Q: The target is a bacterial acyl-CoA thioesterase: MTEHAEFVVEIPFHDIDLMRVVWHGHYYKYFELARTELFRRHHLDIDQMKELGLMFPVIESHCRYVSSLKYGETAVIRARMVEVEYRLKVTYQVFEATTERRVAKGYTIQVAVNAETGEMHMATPPVIRDLFEA

The starting nanobody, numbered sequentially, is: QVQLVESGGGLVQAGGSLRLSCAASGFTDRILFHHWYRQAPGKEREWVAAIRVSKGETHYADSVKGRFTISRDNAKNTVYLQMNSLKPEDTAVYYCNVRALLRGGGSDNYWGQGTQVTVSA

This is the structural model for those sequences.
Amino acid sequence: MTEHAEFVVEIPFHDIDLMRVVWHGHYYKYFELARTELFRRHHLDIDQMKELGLMFPVIESHCRYVSSLKYGETAVIRARMVEVEYRLKVTYQVFEATTERRVAKGYTIQVAVNAETGEMHMATPPVIRDLFEA
Amino acid sequence: QVQLVESGGGLVQAGGSLRLSCAASGFTDRILFHHWYRQAPGKEREWVAAIRVSKGETHYADSVKGRFTISRDNAKNTVYLQMNSLKPEDTAVYYCNVRALLRGGGSDNYWGQGTQVTVSA
């Protein structure tokens, strides 16, 4: 599991808080954008999830902030799948696109859930694991 | 096939000048940034300069400000690095880098093979 995906966010004015930097909570939104790109590259988009009868709720999120982003800056969010056997753990690195200044890092953990019953799978279904374990 | 080809490196005496070129070909996606990086033997690769394609905004590492100038010919998809007042510590392999915006917001990062710059005392 060494492949990553990157997503670019041009920082919009409405993401800026009173301190003139991106409000810390928006980083989870940025994480999701990069995770969606990562999943798409591994052929796991919304349509495939529906066809498989699965949902993937986030059960844990973490972000550590290193420096700030400002309006007019461009962020790159790099996502990497690091665990897939029992849960889907994705790690994130956020950096400013021009100088590659480190901005933040973190992770999310998702679990596979039967979309009809709501039951959590104790292990990630093989059809999902195979998408990320080339 | 996406390719980045650097050229213009060579041997030059301290105080001299060189102009590097990076020709970008095969890109079908929008180019957001061109970067120059360099790597001296035994050192980590370091960022040198960047140009934001859409606005032509340029940025430089402190170590090269006032001596190096990055520029771009939009019609040729070619970026240049004019290096003046060269110092022995500028000796390195110089790499061109392109960050492209994919449809849907994803991004890919592309590297050239590098060109050697050697500055003699």

Where do they meet?

A: The site spans target strands carrying E6, F7, V8, E10, T74, V76, R78 and F95, the A97–E100 loop, and a helix bearing E37, R40 and R41. All structures and effects on binding here come from prediction, not laboratory tests. Each trial is compared with the template, the best design so far.

Q: What does the trial of R30->A + F33->P in CDR1 do?

A: It is predicted to weaken binding greatly, leaving no reliable placement. R30 has no lasting contact, while F33 rests against target T74, A97 and T98. Proline may distort the backbone there, though neither replacement is tested alone.

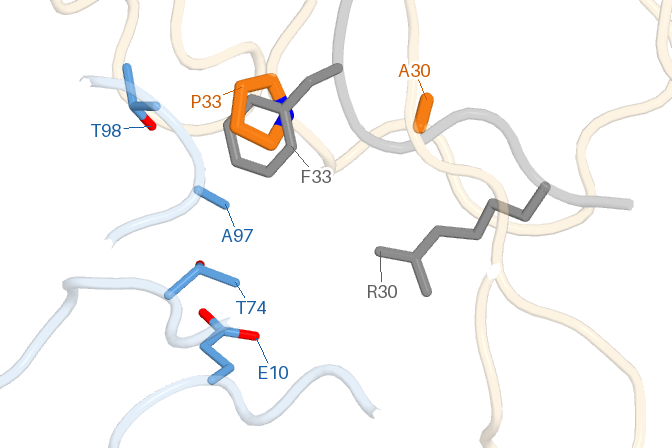
R30->A + F33->P near target E10, T74, A97 and T98, with old side chains gray, new ones orange and target residues blue. Each close-up shows one of several predicted models, with close polar atoms joined by dashes; some don't hold up in repeat predictions, and the text doesn't count them.

Q: And R52->K in CDR2 + S107->A in CDR3?

A: Predicted binding weakens sharply, and the docking becomes uncertain. R52 forms a salt bridge with target E10 and hydrogen-bonds to T74 and the G72 backbone, a network lysine may struggle to reproduce. S107 pairs backbone to backbone with target E6 and touches V8.

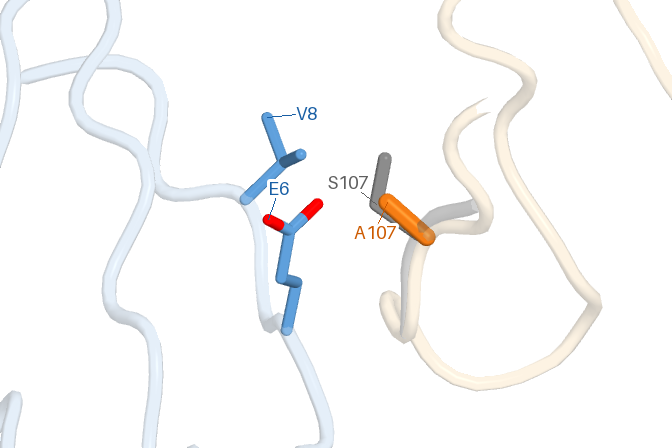
S107->A beside target E6 and V8.

Q: What about R52->P + G105->L?

A: This is predicted to weaken binding severely, with no dependable complex. Proline cannot supply R52's charge or hydrogen bonds. G105 in CDR3 bonds to the target's V8 backbone, possibly in a shape that suits glycine better than leucine.

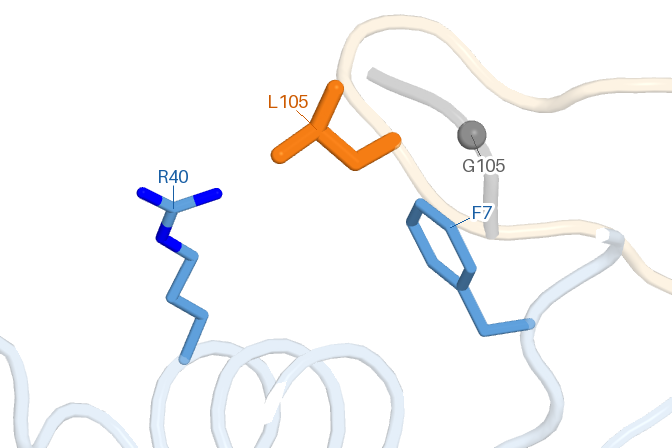
G105->L near target F7 and R40.

Q: How does R99->E + N109->L in CDR3 fare?

A: Binding is predicted to weaken greatly, and no trustworthy arrangement emerges. R99 pairs with target E6 and lies against V76 and F95, despite the positive R78 nearby. Glutamate could repel E6 instead. N109 only grazes target E6 and E100.

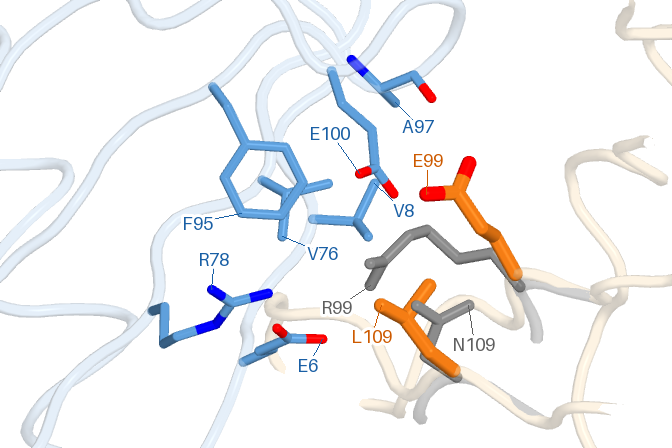
R99->E + N109->L overlaid on the template's pose, with target E6, V76, R78 and E100.

Q: And H35->G in CDR1 + S107->N?

A: The prediction is much weaker binding, without a settled position. Glycine removes the side chain that hydrogen-bonds to the target backbone at A97 and T98. Asparagine may also crowd the strand pairing at target E6.

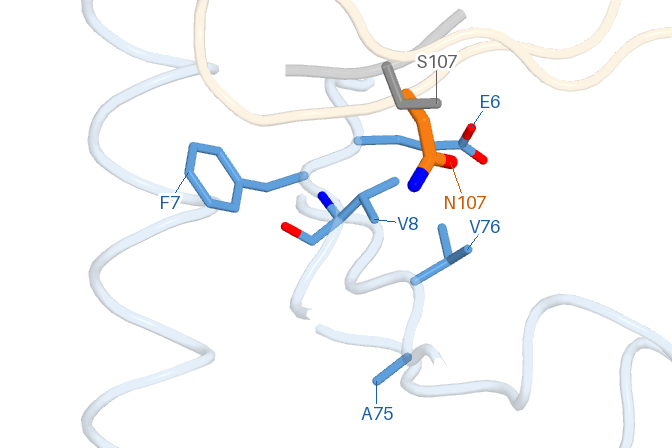
S107->N overlaid on the template's pose, with target E6, F7 and V8.

Q: What follows from R99->H + S107->Y?

A: A large weakening is predicted, with the binder's placement in doubt. Histidine, shorter and mostly neutral, probably cannot replace R99's salt bridge to target E6, and tyrosine adds bulk where serine fits closely.

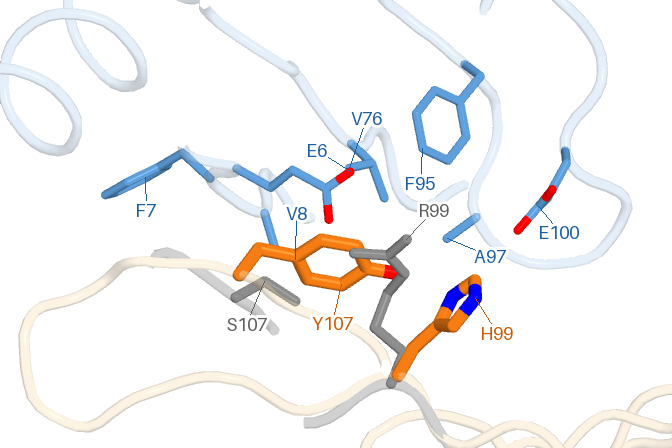
R99->H + S107->Y overlaid on the template's pose, with target E6, V8 and V76.

Q: What about F33->L + L102->E?

A: The pair is predicted to strengthen binding and becomes the template. L33 keeps touching target A97 and T98 but leaves T74. In CDR3, L102 only skims the target helix, whereas E102 forms salt bridges with R40 and R41, despite the negative E37 nearby. Binder L101 also gains contact with target V8. Charge pairing is a plausible cause, though not isolated.

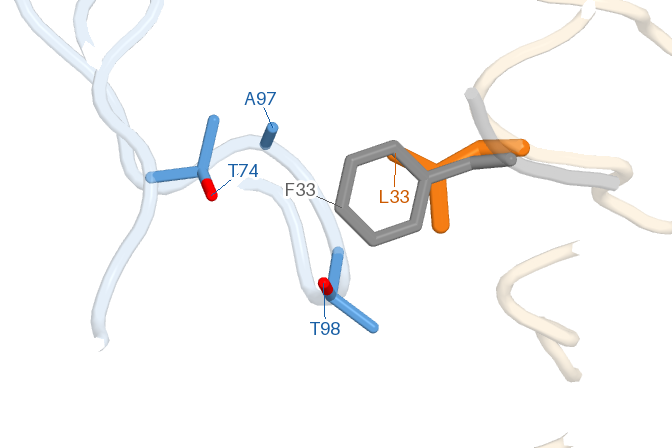
F33->L beside target T74, A97 and T98.

Q: And A100->T + G104->N in CDR3?

A: Predicted binding strengthens, so both are carried forward. G104 just brushes target F7, while N104 hydrogen-bonds to E37, which may steady the loop. Binder position 100 makes no lasting contact either way. Elsewhere, S107 gains contact with target E6, and A50 loses contact with target T98.

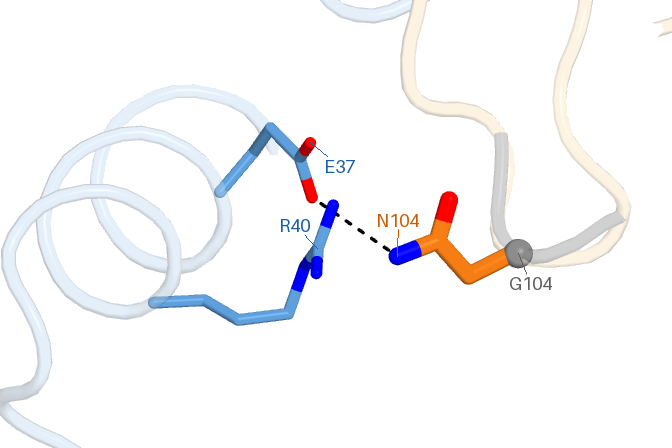
G104->N near target E37 and R40.

Q: How does H35->Y + N109->T do?

A: It is predicted to strengthen binding, and both replacements enter the template. Y35 keeps histidine's hydrogen bond to the target A97 backbone, drops the one to T98, and lays its ring against both residues. Binder H59 gains contact with target T99, while T109 only grazes E6. Fuller coverage of the target loop may be the reason.

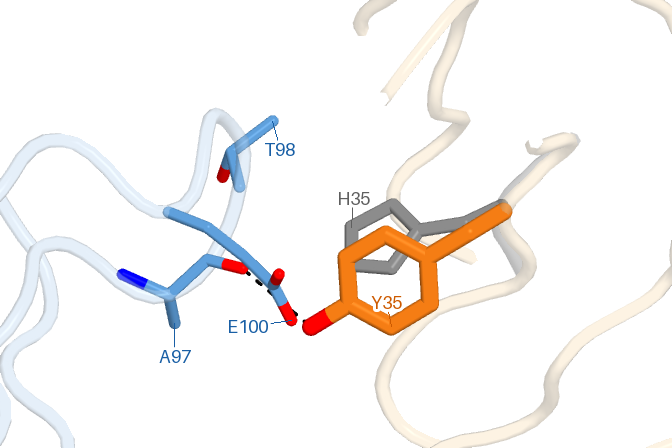
H35->Y beside target A97, T98 and E100.

Q: What about L33->I + S107->T?

A: Predicted binding is essentially unchanged, so the template stays. I33 touches target A97 and T98 as leucine does. T107 keeps the E6 backbone bond and also reaches F7 and V8, while R52 gains a hydrogen bond to target T98. These additions bring no evident benefit.

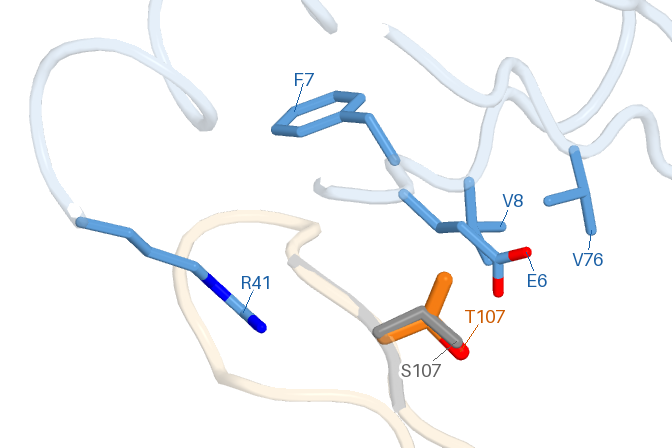
S107->T near target E6, F7 and V8.

Q: And L33->F + S107->A?

A: This is predicted to weaken binding and is set aside. F33 still meets target A97 and T98. A107 keeps the E6 pairing and adds a backbone hydrogen bond to target R41, and R99 gains target F95 and E100. However, binder Y37 no longer rests against target E100, nor H59 against T99, suggesting a poorer fit along that loop.

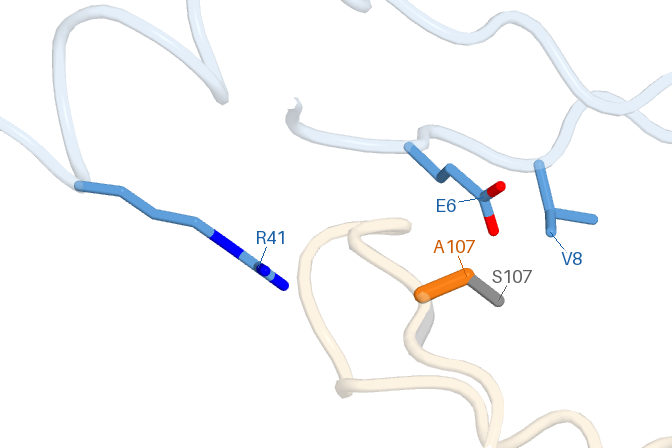
S107->A near target E6, V8 and R41.

Q: What does L33->M + D108->K do?

A: Binding is predicted to weaken. M33 touches target T98 but loses A97. In CDR3, K108 merely leans against target R41, where aspartate forms a salt bridge. E102 loses its bridge to R41 too, and a new S107 backbone bond to that arginine apparently does not compensate.

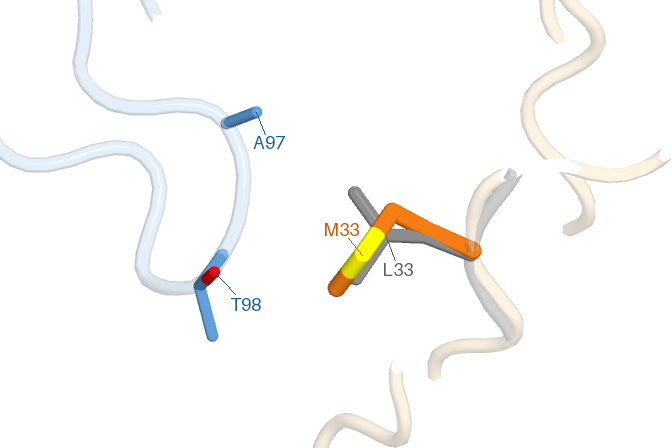
L33->M beside target A97 and T98.

Q: And L33->Y + L101->Y?

A: Weaker binding is predicted. Y33 retains target A97 and T98, but Y101 gives up leucine's hydrophobic contact with V8. The H59 contact with target T99 and the E102 bridge to R41 disappear, although S107's backbone gains a bond to R41. The larger rings may shift the loops.

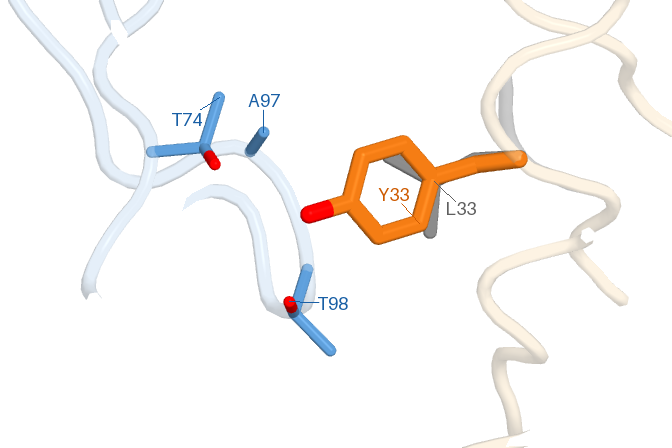
L33->Y beside target T74, A97 and T98.

Q: How about R99->K + S107->L?

A: These are predicted to weaken binding greatly, leaving no credible docking. Lysine keeps the charge but may miss arginine's fit against target E6 and V76. Leucine could crowd the neighbouring strand pairing, so either might be responsible.

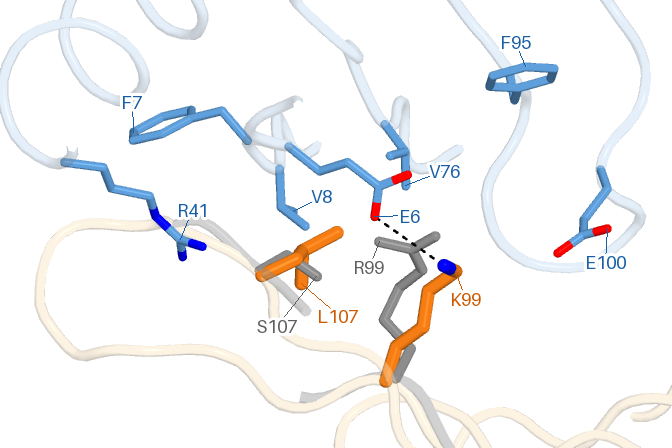
R99->K + S107->L near target E6, V8 and V76.

Q: What happens with N104->Y + G106->Y in CDR3?

A: Predicted binding weakens drastically. Y104 loses the hydrogen bond to target E37 and only brushes F7. Y106 presses against F7 and E37, which glycine merely skims, and E102 loses its bridges to R40 and R41. The added bulk probably pushes E102 off the helix.

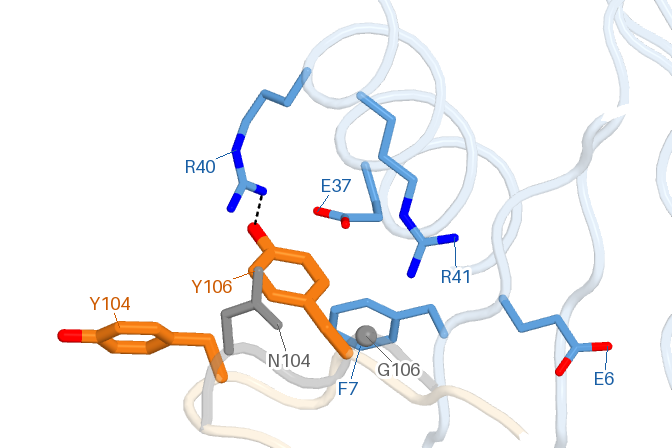
N104->Y + G106->Y near target F7, E37, R40 and R41.

Q: And N104->Y + G105->E?

A: This too is predicted to weaken binding greatly. Y104 again gives up target E37, while E105 keeps the V8 backbone bond and adds contact with F7. The shared tyrosine is a suspect, but the contacts alone do not explain so large a drop.

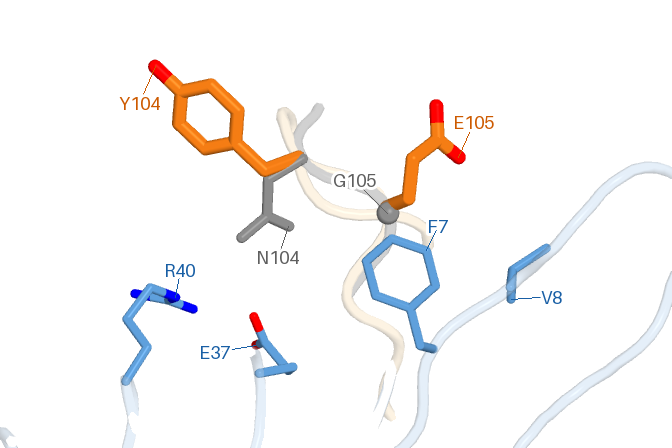
N104->Y + G105->E near target F7, V8, E37 and R40.

Q: Which design is best overall?

A: The template carrying F33->L + H35->Y + A100->T + L102->E + G104->N + N109->T is predicted to bind far more strongly than the start, with a confidently modelled interface.

Its sequence is: QVQLVESGGGLVQAGGSLRLSCAASGFTDRILLHYWYRQAPGKEREWVAAIRVSKGETHYADSVKGRFTISRDNAKNTVYLQMNSLKPEDTAVYYCNVRTLERNGGSDTYWGQGTQVTVSA

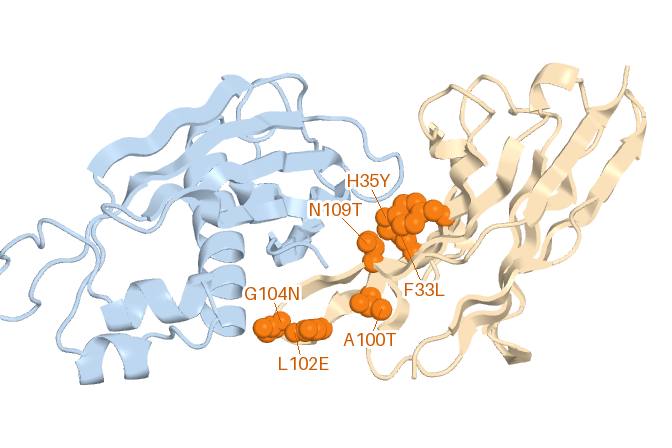
The final complex, with the target pale blue, the binder pale orange and side chains that differ from the start as orange spheres.

Q: What does this target want from a binder?

A: Since replacements come in pairs, the preferences are inferred. The predictions favor matched charges: binder R52 and R99 facing target E10 and E6, and binder E102 and D108 facing the helix arginines, with N104 hydrogen-bonding to E37.

Along the target's E6–V8 strand, they favor backbone pairing through G105 and a small serine or threonine at 107, with L32 and L101 covering V8. Against the target's A97–E100 loop, they favor leucine or isoleucine at 33 and tyrosine at 35, supported by H59 and the framework residues Y37 and W47.

They argue against replacing R52 or R99, even with lysine, reversing the charge at 108, putting proline at 33, or crowding tyrosine into 101 or 104 and bulky side chains into 105–107.